The site on this target, a chromosome segregation ATPase from Bradyrhizobium, posed a problem of mixed chemistry. Its helices presented leucines and isoleucines interspersed with glutamates, so a binder had to cover greasy surface while accommodating charges that are costly to strip of water. The starting design was a 63-residue minibinder with two helices.

Target sequence: MSDAIHGESGLNRLELIIEKLEHAEERLVRLRAGEAELEGEIQEALRELREFEHHVVEVHVVHVNEVEKTTFRVNVAATLQKVWDKAYDKLEIPHEPKDVFQTGGEHPKSLMSHLSLSLAQAKDQGVIENYHFGIASETGGA

Starting design: SSDEESAANARERRRQLAEVEGLFSRYQRERRRRGSTRRLRRALLLATIRAARRLARFFARVF

Predicted complex (target, then binder):
């Protein structure tokens, strides 16, 4: 099971893959590691990269008060907290203390009690039905 | 725009993944050939490793 409780688990996995590949290159160039061993390691790294690409989804976040939106891709292992944080970075607006992260659409539901769930977990549990989200400010925040 | 950037990133991800898979497939075919050379097999493995690193770094930039 993945590190779904940490919002940067996808980046940690990528760093591990990069480290494995750097080690494999070093062994191939400088050492006499057997081809069969390196083939297996490369095959596993490729499997991981294919899995990572296939578990990427496009998310859409609308800031309700600013009537601005952003769209970006994240791994489904990313938490709702990570998606919320990244939306502020993409929109280039400040996070206000009373902002609420919520589902999209005409009948939004608060996600504030579910921020530690990954997108995969939230969808499996029925907390979200799609990857459309909203940020709402209590005070008209923008 | 973010829509144009997202589409461009998706095309580039698919291109790089296909490149890595193609290089590895060439290695696997070469390994099975009678008369294959160690030099060619190692060149294909090295190319595969380098392309896979590039793809992983691209993933880290866009995700």
């Amino acid at each position: 099971m993945s590190d779904a409780i940490h919002g940067e688990s996808g980046l940690n996995r990528l760093e591990l893959i990069i480290e494995k590949l750097e080690h494999a290159e070093e062994r191939l160039v400088r050492l006499r590691a057997g081809e069969a061993e390196l083939e297996g390691e490369i095959q596993e790294a490729l499997r991981e990269l294919r899995e990572f690409e296939h578990h990427v989804v496009e998310v859409h976040v609308v800031h309700v008060n600013e009537v601005e939106k952003t769209t970006f891709r994240v791994n489904v292992a990313a938490t709702l907290q990570k998606v919320w944080d990244k939306a502020y970075d993409k929109l280039e607006i400040p996070h206000e203390p009373k902002d609420v992260f919520q589902t999209g659409g005409e009948h939004p539901k608060s996600l504030m009690s579910h921020l530690s769930l990954s997108l995969a977990q939230a969808k499996d549990q029925g907390v979200i039905e799609n990857y459309h989200f909203g940020i709402a400010s209590e005070t008209g925040g923008a | 725009s973010s829509d144009e950037e997202s589409a461009a990133n998706a095309r580039e991800r698919r291109r790089q993944l296909a490149e890595v898979e193609g290089l590895f497939s060439r290695y696997q075919r070469e390994r099975r050939r009678r008369g294959s050379t160690r030099r060619l097999r190692r060149a294909l493995l090295l190319a595969t490793i380098r392309a896979a690193r590039r793809l992983a770094r691209f993933f880290a930039r866009v995700f």

All structures and outcomes here were computed, and no affinity was measured. Each trial made one or more swaps in the working design, meaning the best binder up to that point.

## Trial 1: A52E/A60Y

The predicted change in binding for A52E/A60Y was a large decrease. In the binder's second helix, A52 had rested against target L21, while A60 only grazed target L11 and L14. The variant could not be placed reliably. A glutamate forced against leucine was a plausible cause, but the bulky tyrosine could also have contributed.

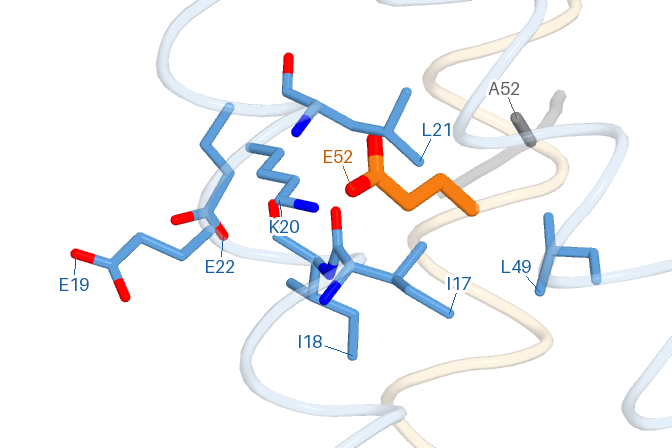
A52E near target I18, L21 and L49, with the variant laid onto the earlier pose (old side chain gray, new orange, target residues blue). The close-ups each come from a single predicted structure, whose polar contacts are dashed; the text follows the consensus of the predictions, so the two can differ.

## Trial 2: A56Q/A60L

The A56Q/A60L variant was predicted to bind far more weakly than the working design. Binder A56 had sat against target I18, one turn from the lightly engaged A60. Again no trustworthy pose emerged. Both swaps added bulk facing the target's hydrophobic residues, suggesting limited room, though neither was tested alone.

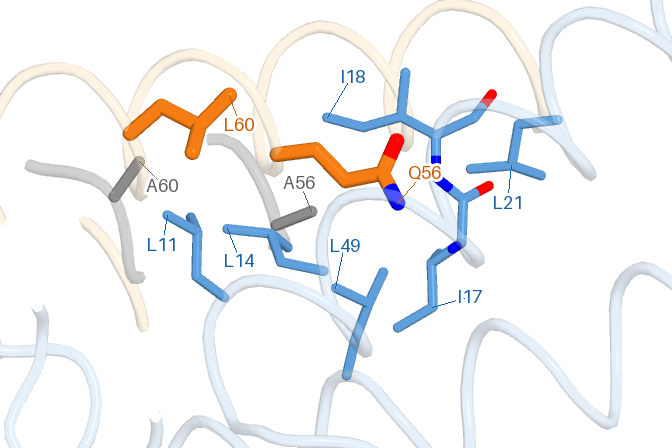
A56Q/A60L with target L11, L14, I17, I18, L21 and L49.

## Trial 3: Y27F

The effect of Y27F on predicted binding was favorable. In the binder's first helix, Y27 had hydrogen-bonded to target E35 and lain against E39. Phenylalanine gave up the bond but kept the packing. Binder R31 gained a salt bridge to target E35, and binder L45 reached target L38. Removing the hydroxyl may have freed E35 for a charged partner. Y27F was carried forward.

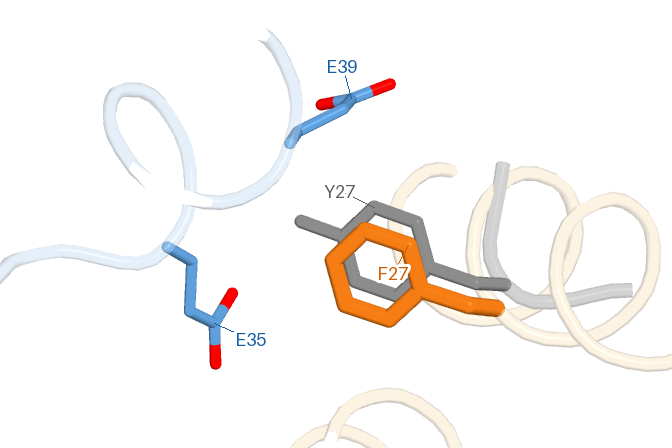
Y27F beside target E35 and E39.

## Trial 4: I49V

For I49V, the computed change in binding was a decrease. Binder I49, in the second helix, had nestled among target L21, A24, E25 and I42. Valine no longer reached A24, and binder L45, R50 and R57 lost packing against target L38, E25 and I18, respectively. Being one carbon shorter, valine probably underfilled the pocket.

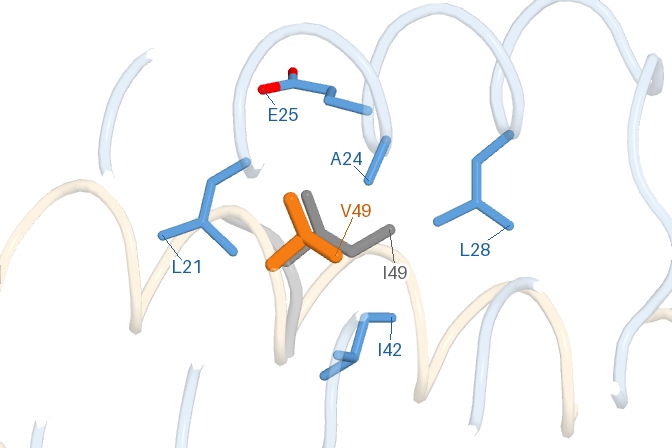
I49V among target L21, A24, E25, L28 and I42.

## Trial 5: I49S

With I49S, modelled binding was far weaker than that of the working design, and the position of the binder became uncertain. Serine removed most of the hydrocarbon that had met target L21, A24 and I42 and introduced a hydroxyl. Together with the milder valine result, this suggested that the pocket needed adequate nonpolar filling.

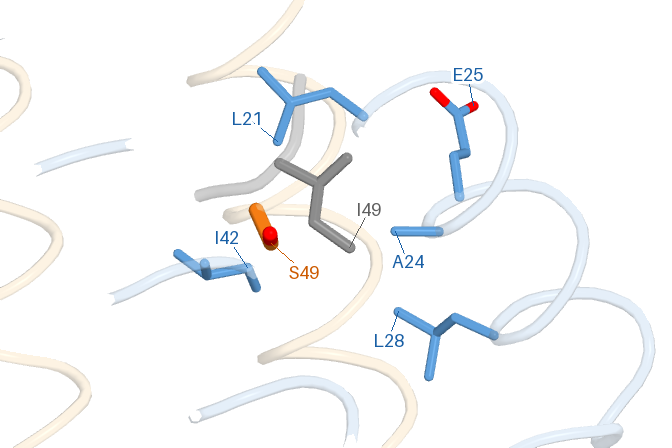
I49S laid onto the earlier pose, with target L21, A24, E25, L28 and I42.

## Trial 6: R38Q/T48R

The predicted effect of R38Q/T48R was strongly detrimental. Binder position 38 only brushed target E35, before and after. T48 had scarcely met target I42, whereas arginine pressed against it and formed a salt bridge with E39. However, binder F24 lost target I42, and binder L17 and E21 lost target R50. The long arginine may have displaced the first helix, although its effect was not isolated.

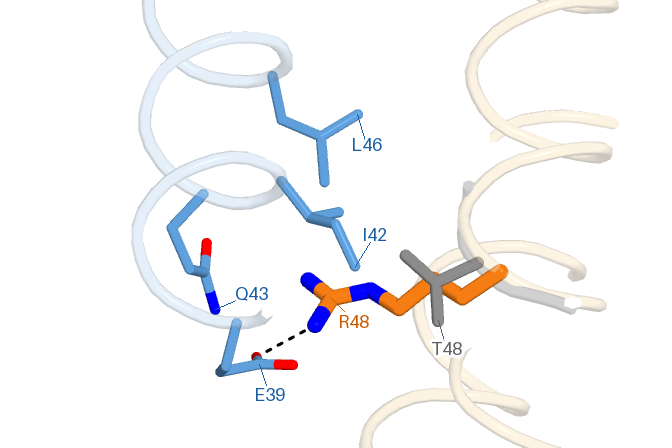
T48R with target E39, I42, Q43 and L46.

## Trial 7: E21Q/R53L

E21Q/R53L brought essentially no change in predicted binding. Binder E21 had formed a salt bridge with target R50, which glutamine hardly reached. At binder position 53, leucine surrendered a salt bridge to target E25, kept the packing on L21 and E22, and added I18. The extra hydrophobic contact may have offset the lost charge pairs. The swaps were not kept.

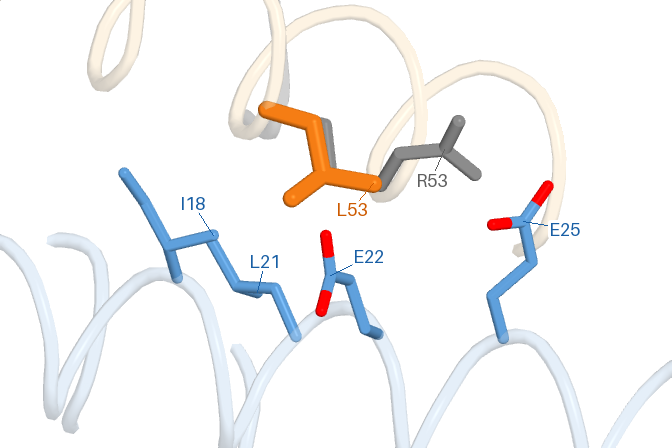
R53L near target I18, L21, E22 and E25.

## Trial 8: R38K

Binding of the R38K variant was predicted to be on par with that of the working design. Both side chains carried a positive charge and only skimmed target E35, consistent with a peripheral position. R38 was retained.

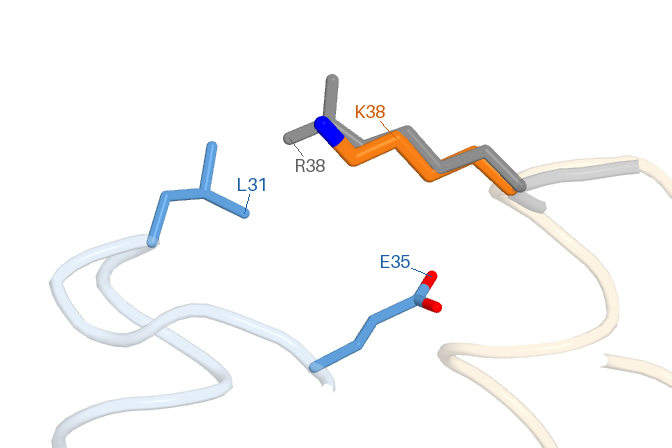
R38K near target L31 and E35.

## Trial 9: A52D/F63N

The effect of A52D/F63N on computed binding was severely detrimental. Binder A52 had contacted target L21, and the backbone of the terminal F63 had hydrogen-bonded to target K82. No dependable pose remained. As in trial 1, an acid beside L21 was suspect, but the loss of the terminal aromatic ring could also have mattered.

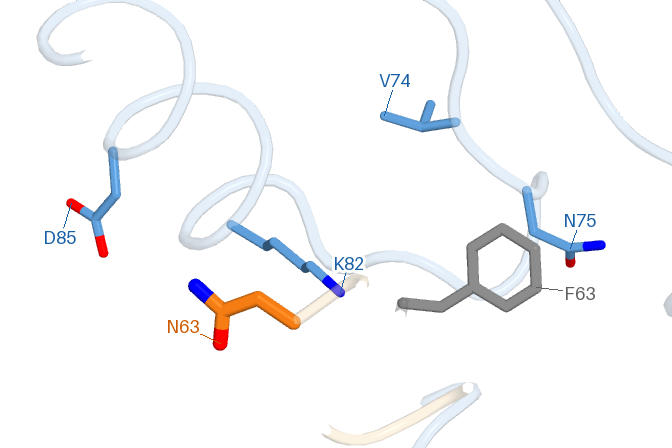
F63N laid onto the earlier pose, with target V74, N75, K82 and D85.

## Trial 10: R14I/L55I

For R14I/L55I, the predicted change in binding was negligible. Isoleucine at binder position 14 gave up a salt bridge to target E53, and neighboring R13 lost its own. Position 55 went from glancing contact with target L49 to no persistent contact. Binder V20 left target L46, while binder L17 and A60 gained target L49 and L14, respectively. The E53 salt bridges thus seemed dispensable, or their loss was compensated. Neither swap was kept.

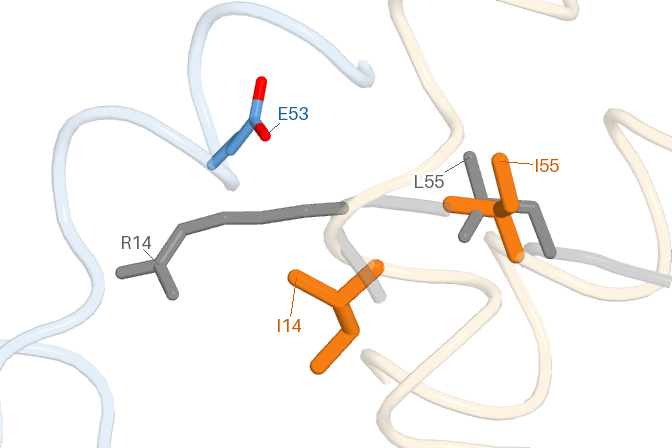
R14I/L55I with target E53, the old binder laid onto the new pose.

## Trial 11: R42I

The R42I variant was expected to bind far more weakly than the working design. Binder R42, in the second helix, had lain against target L28 and L31 and hydrogen-bonded to the backbone of L28. Isoleucine touched L28 and E35 but lost L31 and could not donate that bond. The salt bridge from binder R31 to target E35 also disappeared. Arginine's reach and polar tip apparently suited the end of this target helix.

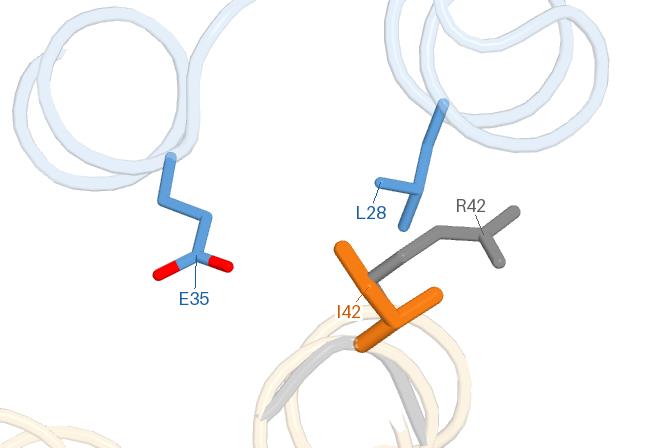
R42I with target L28 and E35, the old binder laid onto the new pose.

## Trial 12: Q28H/I49Y

Q28H/I49Y had a strongly detrimental effect on predicted binding. Histidine preserved the hydrogen bond from binder position 28 to target E39. Tyrosine kept the contacts of I49 and extended to target L38, hydrogen-bonding to its backbone. Yet binder L45 lost target L28 and L38, and binder R31 lost its bridge to target E35. The ring may have overfilled the pocket, though a cost from histidine could not be excluded.

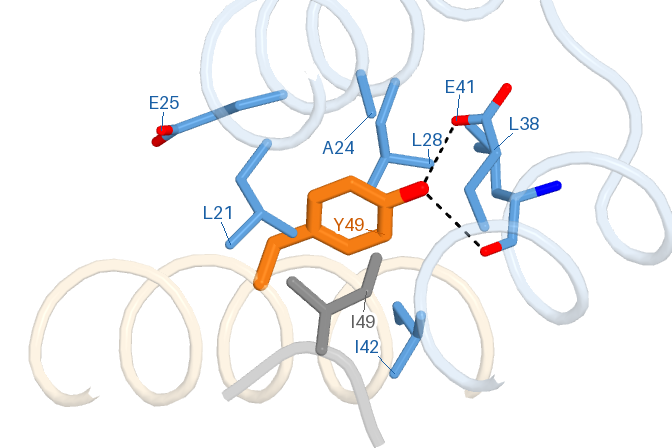
I49Y among target L21, A24, E25, L28, L38 and I42.

## Trial 13: F27R/R50H

The modelled change in binding for F27R/R50H was a steep decrease. Arginine at binder position 27 replaced ring packing with salt bridges to target E35 and E39. Histidine at binder position 50 reduced a salt bridge with target E25 to a hydrogen bond. Binder R31 lost its bridge to target E35, and binder L45 lost target L38. The new arginine may have competed with R31, but either swap could have been responsible.

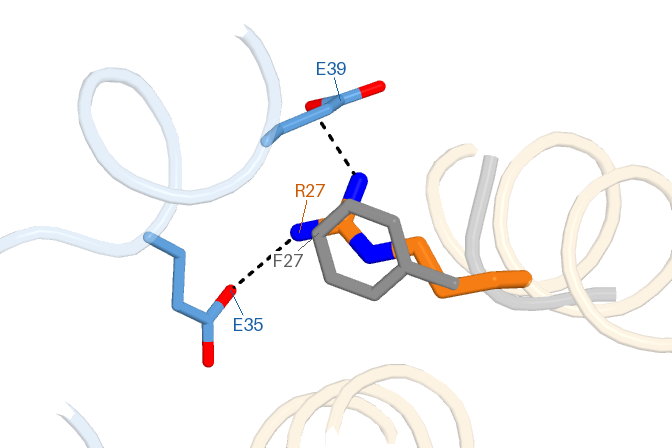
F27R beside target E35 and E39.

## Trial 14: R13M/L17F

The R13M/L17F variant was predicted to bind far more strongly than the working design. In the binder's first helix, methionine exchanged a salt bridge with target E53 for packing against it. Phenylalanine kept leucine's contacts with target R50 and E53 and added target L49. Binder S2 also engaged T70 and T71 on a target strand. Fuller nonpolar coverage probably helped, though the credit could not be divided. Both swaps were carried forward.

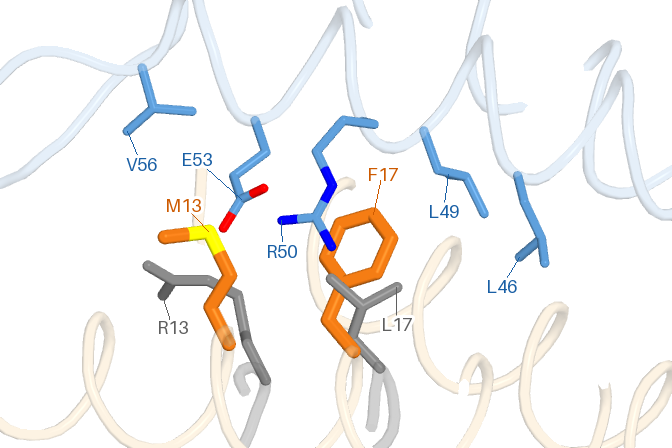
R13M/L17F with target L46, L49, R50, E53 and V56.

## Trial 15: A7S/V20N

The predicted effect of A7S/V20N on binding was sharply detrimental. Binder position 7 had no lasting target contact in either form. Asparagine at position 20 still met target L46, but put a polar amide where valine had offered hydrocarbon, making it the likelier culprit. Binder S6 also lost its backbone hydrogen bond to target R73, and binder A10 its packing there.

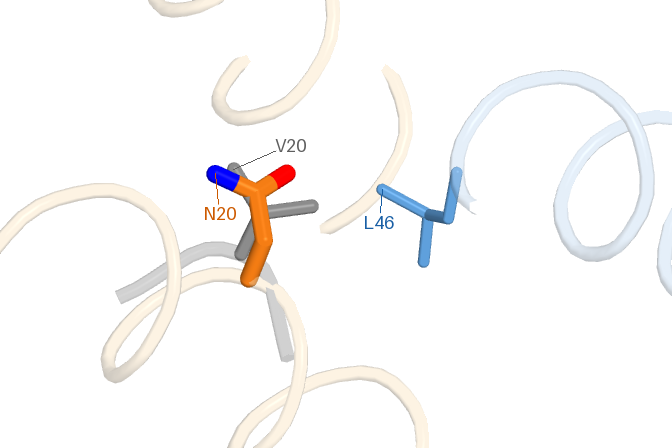
V20N against target L46.

## Trial 16: F24E

For F24E, the computed change in binding was a large decrease. Binder F24 had spread across target E39, I42, Q43 and L46. Glutamate still touched L46 and hydrogen-bonded to Q43, but lost I42 and brought its negative charge close to E39. Repulsion and reduced hydrophobic cover probably outweighed the new bond.

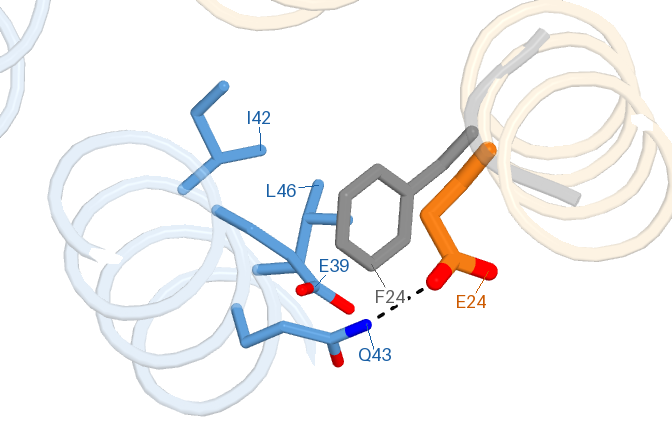
F24E with target E39, I42, Q43 and L46.

## What the predictions favored

The best design came from trial 14 and carried R13M/L17F/Y27F. It had a confidently modelled interface and was predicted to bind far better than the starting design.

Final design: SSDEESAANAREMRRQFAEVEGLFSRFQRERRRRGSTRRLRRALLLATIRAARRLARFFARVF

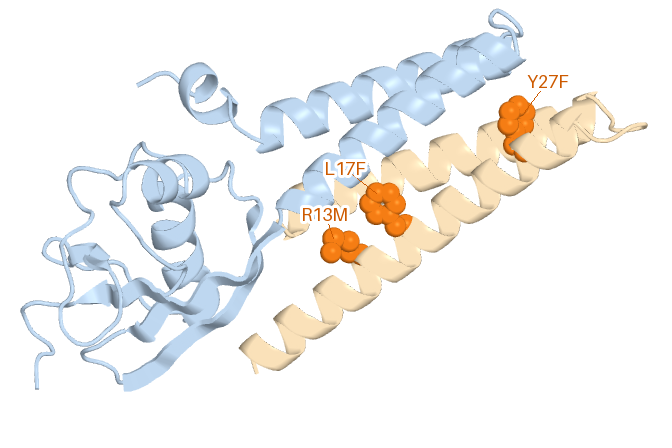
The final complex, with the target pale blue, the binder pale orange and side chains that differ from the start as orange spheres.

On the binder's first helix, the predictions favored a nonpolar stripe: M13 and F17 together over target L49, R50 and E53, V20 on target L46, F24 across target I42 and L46, and F27 against target E39. On the second helix, they favored isoleucine at 49 to fill the pocket between target L21 and I42, and arginine at 42 to reach the backbone of target L28. Binder positions 52, 56 and 60 appeared best left small, although that evidence came only from paired swaps.

Charge was negotiable in places: binder position 38 accepted lysine, and variants lacking the salt bridges of R14, or of E21 and R53, held level. The predictions argued against shrinking position 49, placing an acid near target E39 and, less certainly, setting polar groups against target L21 or L46. They also disfavored variants whose larger side chains won new salt bridges or hydrogen bonds while the surrounding packing was lost.